Interviewer: The target is a transcriptional regulator of the LytTR family from Chitinophagaceae, and the sequence shown may be only one domain of it.
Target sequence: MYKKAFFFRQDRQLKKINLEEIIYLEAKKNYTKLYTANGSYIARISLVEAMKLLPEGKFLRVHRSYAVAADHIDVVKRDGILLASLPVEVPVSRIYYGSFTKQFTILDSADIDTGKKRTINARERRR
Starting binder, 71 residues: QLKKLYKKLDQLYKDHESEQKEVNAKFKGKKKWKYILKVTKKFDKKFEKLFGQLNKAEAEYIKKNGKSPYQ

Computed backbone of the complex, before any changes:
Amino acid sequence: MYKKAFFFRQDRQLKKINLEEIIYLEAKKNYTKLYTANGSYIARISLVEAMKLLPEGKFLRVHRSYAVAADHIDVVKRDGILLASLPVEVPVSRIYYGSFTKQFTILDSADIDTGKKRTINARERRR
Amino acid sequence: QLKKLYKKLDQLYKDHESEQKEVNAKFKGKKKWKYILKVTKKFDKKFEKLFGQLNKAEAEYIKKNGKSPYQ
Repeated sequence: MYKKAFFFRQDRQLKKINLEEIIYLEAKKNYTKLYTANGSYIARISLVEAMKLLPEGKFLRVHRSYAVAADHIDVVKRDGILLASLPVEVPVSRIYYGSFTKQFTILDSADIDTGKKRTINARERRR
Repeated sequence: QLKKLYKKLDQLYKDHESEQKEVNAKFKGKKKWKYILKVTKKFDKKFEKLFGQLNKAEAEYIKKNGKSPYQ
């Protein structure tokens, strides 16, 4: 079970945000915007550092300036992601497309790697 | 001064939360998101100016005192 909430500092206060509320992140100069259905919040951290703190696999870096919550993705296009919970298309850059889509399980026979030795790894690690 | 900048930032955070709360109370759907983005853009302009000033003031403090203002 992943952590359900994160806290970020607003001066002398810690602001709570539940993990499932975070829909996407946008890199700004020296801080990161967190977007929810009801607005935005500031984390005084770079997008790169924020991604290290977020649960692995729950957020995908899709652009130099953007990351999206996997659970909020509706459609993945070559140059954009349509979100299920917001009327927003998040930009996708070519460099990131191949990397983050490798994490998807794609139910299409064309994505099944025939002829390769995937089962070799299981048998080769035996004893 | 750093303390003055922190006070301005605290007020900015409070104003931003208030504006977002007002938009959420008044609007739904695509119209709500349109206004959320407007409020966000307004906040970003103000925050970036103050945060830039804060970064400079903190850097000057460190150069003068040889330590972080939080120590």
Every structure and every outcome discussed here comes from a structure prediction model, not from a laboratory measurement. The first candidate carries K56V, which puts a greasy valine in place of a charged lysine in helix 2 of the binder. How does it do?

Designer: It scores level with the working design, which therefore stays as it is. K56 has no lasting contact with the target, and neither does V56. The likely reason for the flat result is simply that this position does not take part in the interface, so a swap of charge for grease has little to disturb.

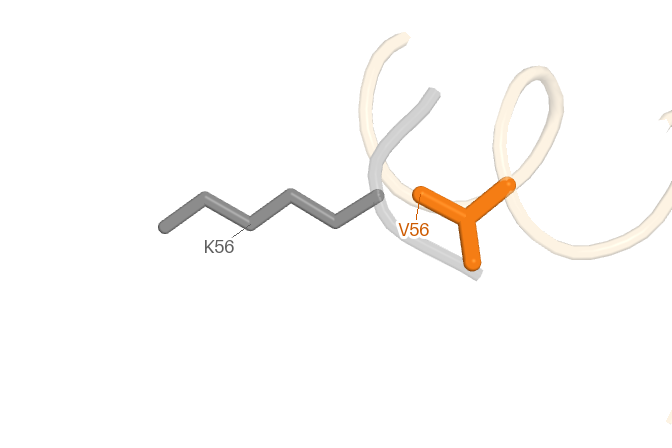
Close-up of K56V, with the old side chain in gray and the new one in orange; no target residue, which would be blue, is close enough to be drawn. In every panel, a dashed line is a polar contact in that particular model; a bond that most other predictions lack is treated as absent in the text.

Interviewer: Next is K32Q, also in helix 2. It trades a long, positively charged side chain for a shorter, neutral one that is still polar. What happens?

Designer: Again the score is level, and the working design is unchanged. K32 forms hydrogen bonds with the backbone of the target's A37 and with the target's N38. Q32 keeps the first and loses the second. Elsewhere, the binder's T40 comes to rest against the target's K33 and Y35, while D10 and E17 each lose a polar link to the target. My inference is that a polar group able to reach A37's backbone is enough here, and that the positive charge is not essential.

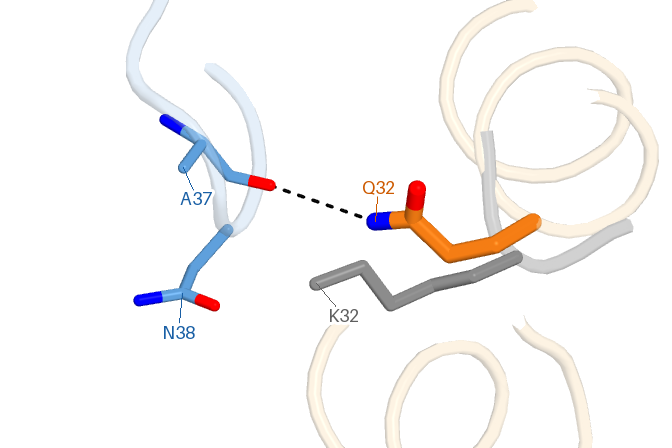
Close-up of K32Q, with the target's A37 and N38.

Interviewer: Now a candidate with four changes at once: S18A in helix 1, T40Q and E48G in helix 2, and S68P in the loop near the end of the chain. Where does it land?

Designer: It scores below the working design and is not carried forward. S18 and S68 touch nothing on the target, before or after. T40 has a hydrogen bond to the target's S40; Q40 keeps it and adds one to K33. E48 has a hydrogen bond to the target's Y31 and lies against it, and G48 gives up both. H16 of the binder also loses its hydrogen bond to the backbone of S40. With four changes made together, the contacts cannot say which one is responsible.

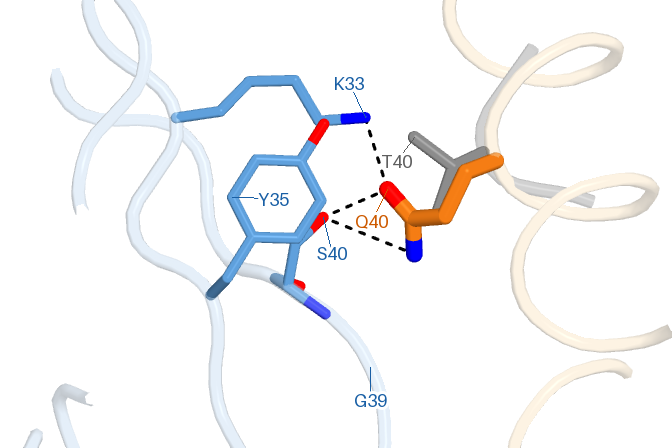
Close-up of T40Q, with the target's K33, Y35, G39 and S40.

Interviewer: Y13F in helix 1 removes a single hydroxyl group and leaves the aromatic ring. Does that matter?

Designer: Not by this prediction: the candidate scores about the same, and the working design stays. Y13 sits against the target's Q10 and D11, while F13 keeps only the contact with Q10. Over in helix 2, L54 settles against the target's R44. Since Y13's hydroxyl makes no hydrogen bond to the target in this design, losing it probably costs little.

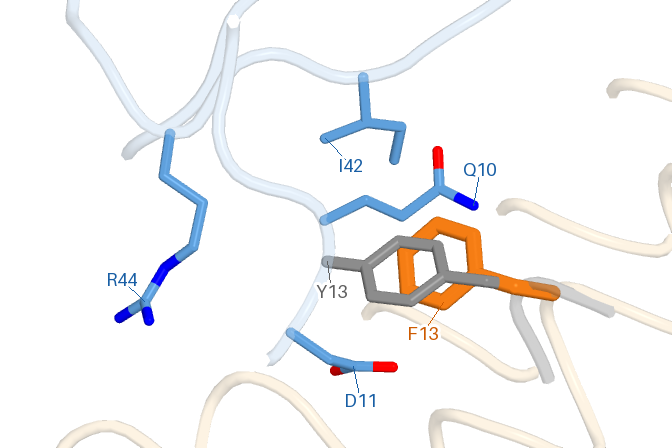
Close-up of Y13F, with the target's Q10, D11, I42 and R44.

Interviewer: E17P places a proline in the middle of helix 1, where there was a negatively charged glutamate. The outcome?

Designer: This one scores below the working design, so it is dropped. E17 forms a salt bridge with the target's K15, and P17 touches nothing. Two neighbors suffer as well: D10 loses a hydrogen bond made by its own backbone to D11 of the target, and H16 loses its hydrogen bond to the backbone of S40. Proline is a poor fit inside a helix because it cannot supply the usual backbone hydrogen bond, and I infer that a disturbed helix 1 accounts for the drop.

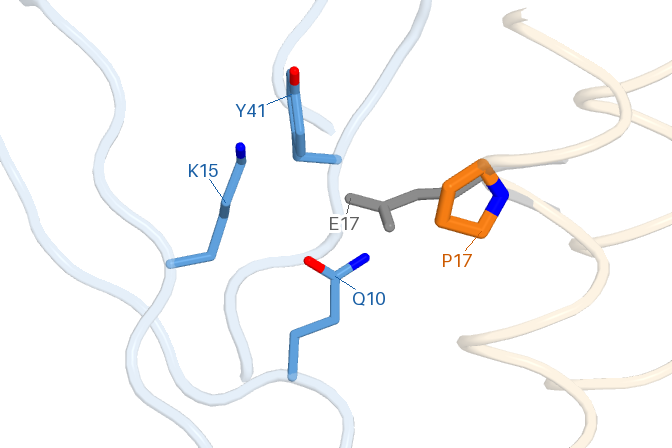
Close-up of E17P, with the target's Q10, K15 and Y41.

Interviewer: With F47W, one aromatic side chain in helix 2 gives way to a larger one. Is there a difference?

Designer: None worth acting on; the two designs score alike and the working design is kept. F47 rests against the target's Y31 and I42, and W47 does the same. The cost appears next door, where F51 loses its hold on the target's N30 and Y31, and D10's backbone hydrogen bond to D11 also goes. A plausible reading is that this greasy spot accepts either aromatic ring, with the extra bulk bringing no net gain.

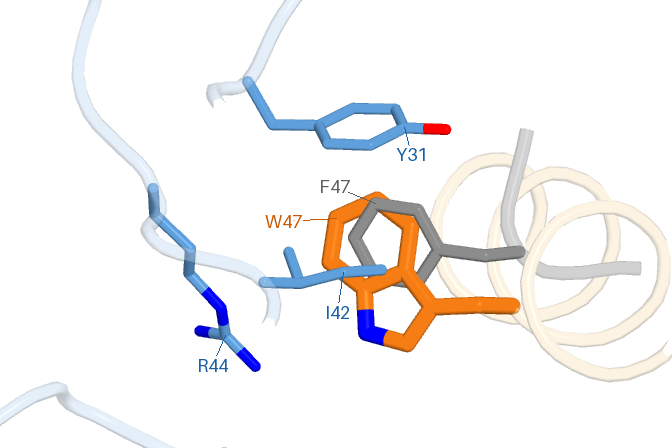
Close-up of F47W, with the target's Y31, I42 and R44.

Interviewer: Another group of four, all in helix 2: F47I, E48Y, L54F and N55Q. What does the model make of them?

Designer: The candidate scores below the working design, which stays in place. I47 still covers the target's Y31 and I42. Y48, however, leaves Y31 and lies against K29 instead, giving up E48's hydrogen bond. F54 sits more firmly on the target's R44 than L54 does, and Q55 only grazes N30 and R44. In helix 1, Y13 swaps D11 for I42, and both D10 and H16 lose hydrogen bonds. There are gains and losses here, and nothing isolates the change that drags the score down.

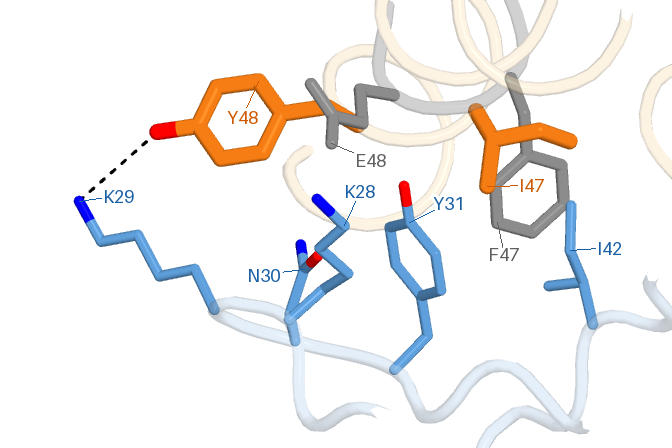
Close-up of F47I and E48Y, with the target's K28, K29, N30, Y31 and I42.

Interviewer: W33M, in helix 2, replaces a broad aromatic side chain with a slim, flexible one that is still hydrophobic. How does it fare?

Designer: It scores below, and W33 is retained. The tryptophan spreads across four residues of the target: Y35, L86, P87 and V88. The methionine reaches A37, L86 and P87, so it loses Y35 and V88. D10's backbone hydrogen bond to D11 disappears too. I infer that the broad aromatic surface of tryptophan covers this hydrophobic patch better than methionine can.

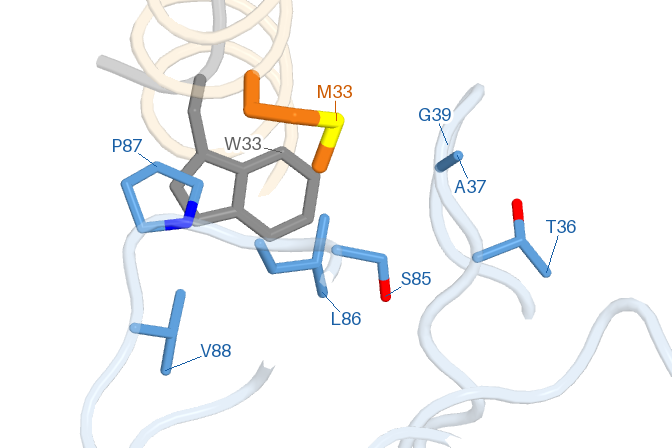
Close-up of W33M, with the target's T36, A37, G39, S85, L86, P87 and V88.

Interviewer: Back to position 17 in helix 1. E17R reverses the charge from negative to positive. Does the score move?

Designer: Hardly; it comes out level, and the working design keeps E17. The salt bridge with the target's K15 is lost, as expected when two positive charges face each other, but R17 finds a hydrogen bond to Q10. Some contacts made by D10, Y13 and H16 also vanish. The new hydrogen bond may offset part of the loss, and the result suggests that the salt bridge is not critical.

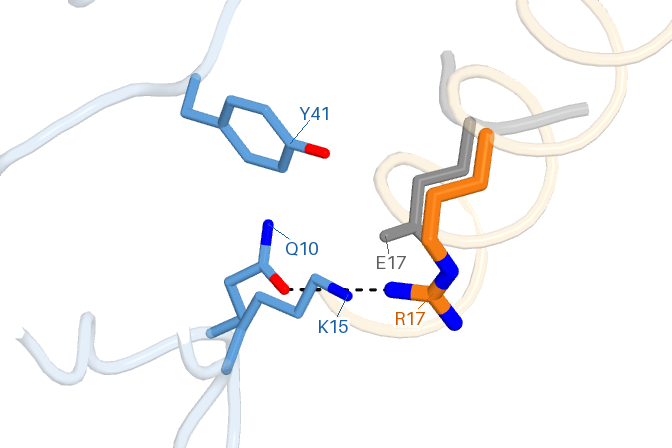
Close-up of E17R, with the target's Q10, K15 and Y41.

Interviewer: K30L in helix 2 turns a charged lysine into a greasy leucine. What comes of it?

Designer: The score is about the same, and the change is not taken up. K30 lies against the target's P87, and so does L30. Proline offers a nonpolar surface, which the carbon chain of lysine can probably cover about as well as leucine does.

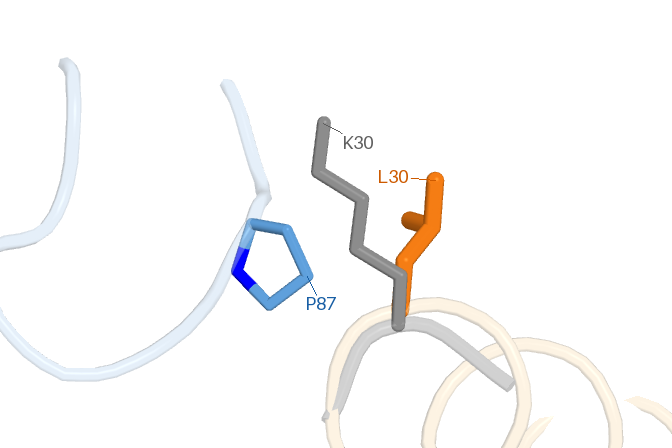
Close-up of K30L, with the target's P87.

Interviewer: E48G now comes alone, stripping the side chain from position 48 in helix 2. Where does it score?

Designer: It scores above the working design and is carried forward, so G48 is now part of it. On the face of it the swap loses contacts: E48 has a hydrogen bond to the target's Y31 and rests on it, while G48 only grazes that residue. The salt bridge from E17 to the target's K15 also goes. In return, T40 now leans on the target's Y35 and S40, and D10 rests on D11. These modest gains don't really explain the improvement, especially as glycine tends to loosen a helix.

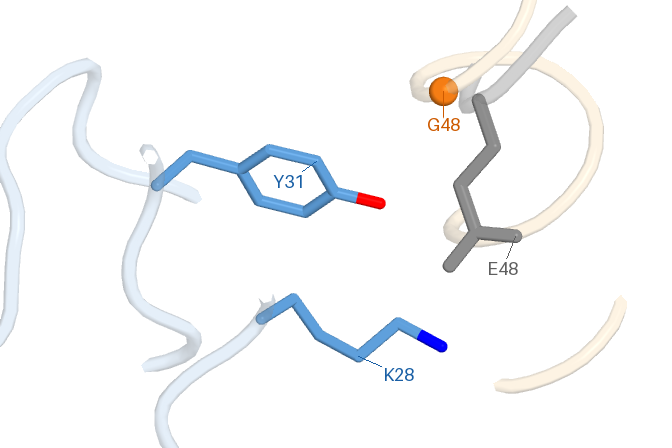
Close-up of E48G, with the target's K28 and Y31.

Interviewer: T40Q is also tried alone, on the working design with G48. It lengthens a small polar side chain in helix 2. What is the result?

Designer: It scores far below, and T40 stays. Q40 has hydrogen bonds to the target's K33 and S40, one more partner than T40 has. But the contacts of T40 with Y35 and S40 are lost, H16 loses its hydrogen bonds to S40, and Q20 no longer rests on G39. One inference is that the longer side chain upsets its neighbors in this setting, and that the extra hydrogen bond does not repay the damage.

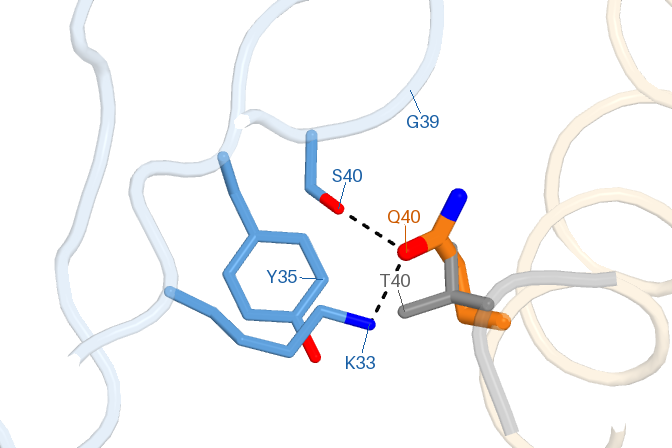
Close-up of T40Q on the design with G48, with the target's K33, Y35, G39 and S40.

Interviewer: E17M returns to helix 1, this time exchanging the charge for a flexible hydrophobic side chain. Any effect?

Designer: The score holds level, so the working design is left alone. In this design E17 merely grazes the target's Y41, whereas M17 lies properly against it. Y13 also picks up a hydrogen bond to the backbone of I42. Methionine suits the ring of a tyrosine, but the added contact does not translate into a better predicted score.

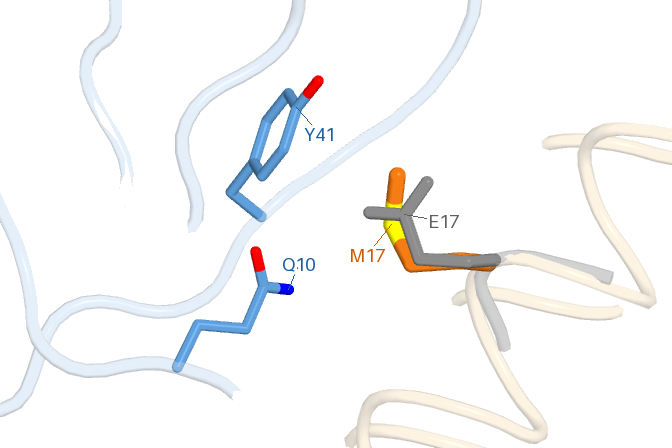
Close-up of E17M, with the target's Q10 and Y41.

Interviewer: L12I in helix 1 is about as subtle as a change can be: same size, same greasiness, a different branching. Does the model notice?

Designer: It does. The candidate scores above the working design, and I12 is carried forward alongside G48. Neither L12 nor I12 has a lasting contact with the target, so any benefit must be indirect. Nearby, Y13 gains a hydrogen bond to the backbone of the target's I42 and rests on it, and H16 moves against I42 too, giving up its hydrogen bonds to S40. A slight shift of helix 1 would fit this pattern, but the contacts alone don't prove it.

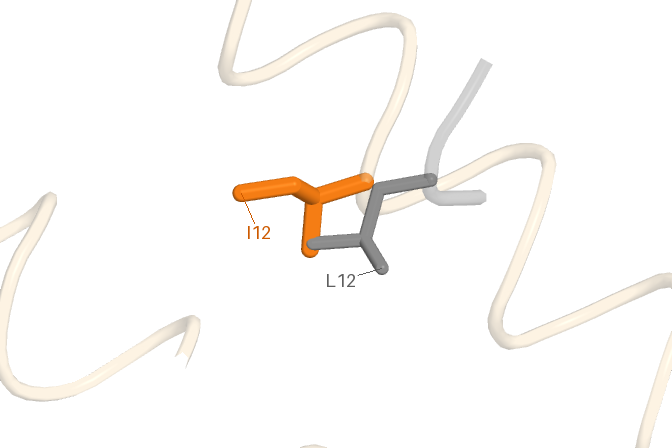
Close-up of L12I; no target residue is close enough to be drawn.

Interviewer: The next candidate combines K8Q, D10N and Y13L in helix 1 with T40Q in helix 2. How does it compare?

Designer: It scores far below the working design and goes no further. Position 8 touches nothing either way. D10 sits uncomfortably near the like charge of the target's D11, yet it also has a hydrogen bond to D11's backbone; N10 removes the clash of charges and loses that bond. L13 keeps Q10 but gives up everything Y13 has with I42. Q40 bonds to K33 and S40 and rests on Y35. T40Q alone also scores far below on the earlier working design, so it is a suspect, but the group does not prove its guilt.

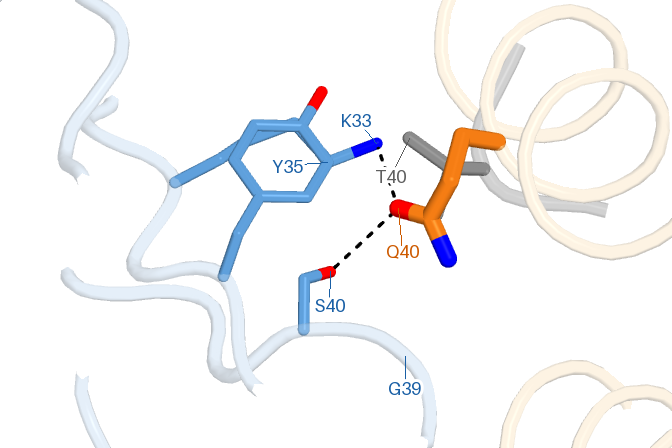
Close-up of T40Q in this group of changes, with the target's K33, Y35, G39 and S40.

Interviewer: Another four together: D10M in helix 1, with L37A, K41M and E58Q in helix 2. What does the prediction say?

Designer: Far below the working design, which stands. M10 rests on the target's D11 and Q13 and no longer brings a like charge near D11. L37 and K41 make only fleeting contacts, and their replacements make none. E58 has a salt bridge with the target's R44, which Q58 reduces to a hydrogen bond. Further off, Y13, K30 and T40 each lose a contact. Weakening the charge pairing at R44 is a plausible contributor, but no single change is isolated.

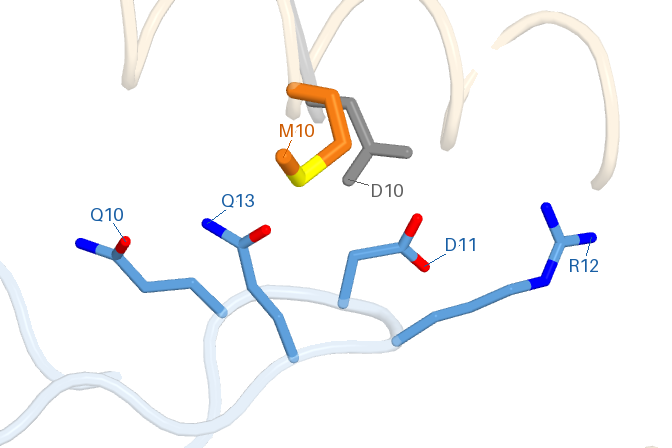
Close-up of D10M, with the target's Q10, D11, R12 and Q13.

Interviewer: Now L9R and E17M in helix 1 with T40Q and K45P in helix 2. Where does this combination come out?

Designer: Above the working design, and all four changes are carried forward. Positions 9 and 45 have no lasting contact with the target before or after. E17 gives up a hydrogen bond to Q10 and a salt bridge with K15, while M17 lies against Q10 and Y41. Q40 has hydrogen bonds to K33 and S40 and rests on Y35. Y13 and D44 each lose a hydrogen bond. E17M alone is neutral and T40Q alone is harmful on an earlier working design, so the gain belongs to the combination, and the contacts do not show how it arises.

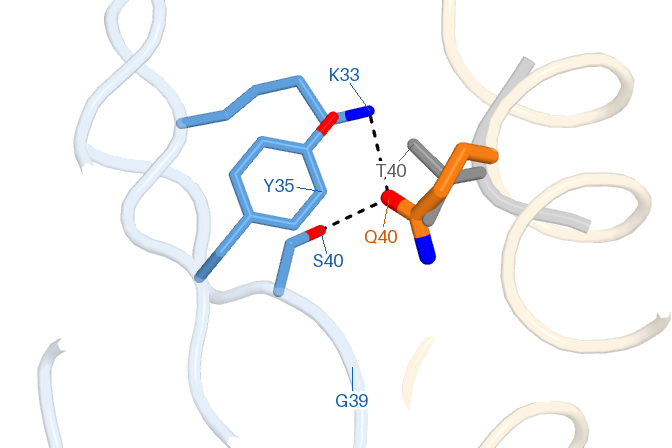
Close-up of T40Q in this combination, with the target's K33, Y35, G39 and S40.

Interviewer: On that new working design comes K14R in helix 1, with W33F, Q40I and N55Y in helix 2. The verdict?

Designer: It scores far below, and none of the four is kept. K14 and R14 both just graze the target's D11. F33 still covers L86, P87 and V88 but loses Y35 and G39. I40 keeps its place on Y35 but cannot form the hydrogen bonds that Q40 has with K33 and S40. Y55 loses N55's hydrogen bonds to N30 and R44. K32 also lets go of A37's backbone. Lost polar pairing is a reasonable suspicion, though the changes cannot be separated.

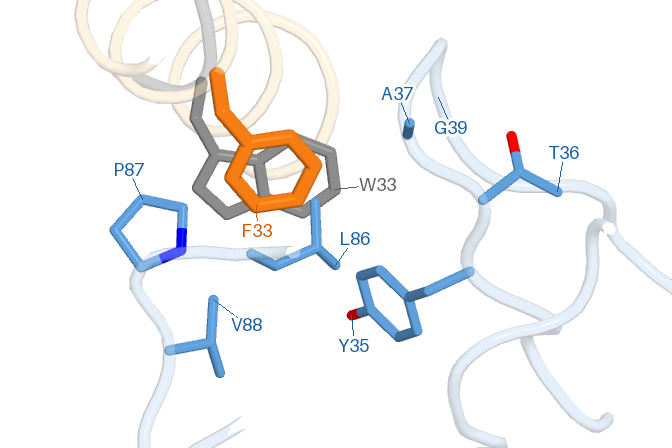
Close-up of W33F, with the target's Y35, T36, A37, G39, L86, P87 and V88.

Interviewer: And K14F and N24T in helix 1, with D44Y and N55W in helix 2?

Designer: This also scores far below, and the working design stands. The model does not settle on a trustworthy placement for this candidate, so there are no new contacts to read. What is at stake is clear from the working design: N24 has a hydrogen bond to the backbone of the target's N38, D44 has salt bridges with K28 and K33, and N55 has hydrogen bonds to N30 and R44. Swapping D44's negative charge for a neutral ring opposite two lysines probably hurts, but the other changes may share the blame.

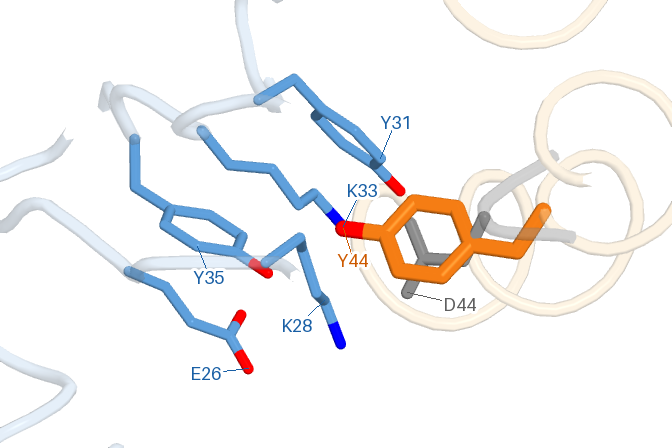
Close-up of D44Y, with the variant laid onto the earlier design's pose, and the target's E26, K28, Y31, K33 and Y35.

Interviewer: So which design ends up on top, and how far has it come?

Designer: The best is the working design with L9R, L12I, E17M, T40Q, K45P and E48G. It scores far above the starting design, and the model is confident in its predicted interface. Whether it truly binds remains unknown.
Final binder: QLKKLYKKRDQIYKDHMSEQKEVNAKFKGKKKWKYILKVQKKFDPKFGKLFGQLNKAEAEYIKKNGKSPYQ

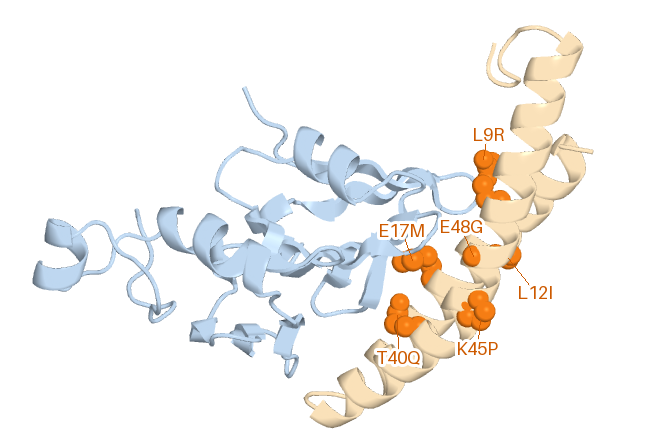
The whole final complex, with the target in pale blue, the binder in pale orange, and the side chains that differ from the start shown as orange spheres.

Interviewer: What, then, does this target want from a binder?

Designer: The predictions favor a broad aromatic at position 33, against the target's Y35, G39, L86, P87 and V88. Methionine alone scores below there, and phenylalanine appears only in a losing group. Position 47 wants a hydrophobic side chain against Y31 and I42; phenylalanine and tryptophan do equally well. F51 adds to the same patch, though it is never varied.

Around that core, charge and polarity should match the target. D44 faces K28 and K33, and E58 faces R44, so acids make sense; replacements at both occur only in losing groups. N24, K32 and Q20 reach the backbone of N38, A37 and S40, and glutamine also serves at 32. N55 supplies hydrogen bonds to N30 and R44.

Some positions are forgiving. Position 17 accepts glutamate, arginine or methionine, but not proline, and position 13 tolerates phenylalanine. Position 48 favors glycine when changed alone, for reasons the contacts leave open. Position 40 depends on its surroundings: glutamine hurts alone yet belongs to the best combination.

As for what to avoid, the predictions speak against shrinking the aromatic at 33 and putting proline at 17. They also advise caution about removing the acids that face the target's basic residues. And a longer list of contacts is no guarantee: E48G loses contacts at its own position and scores higher, while T40Q alone gains a hydrogen bond and scores far lower.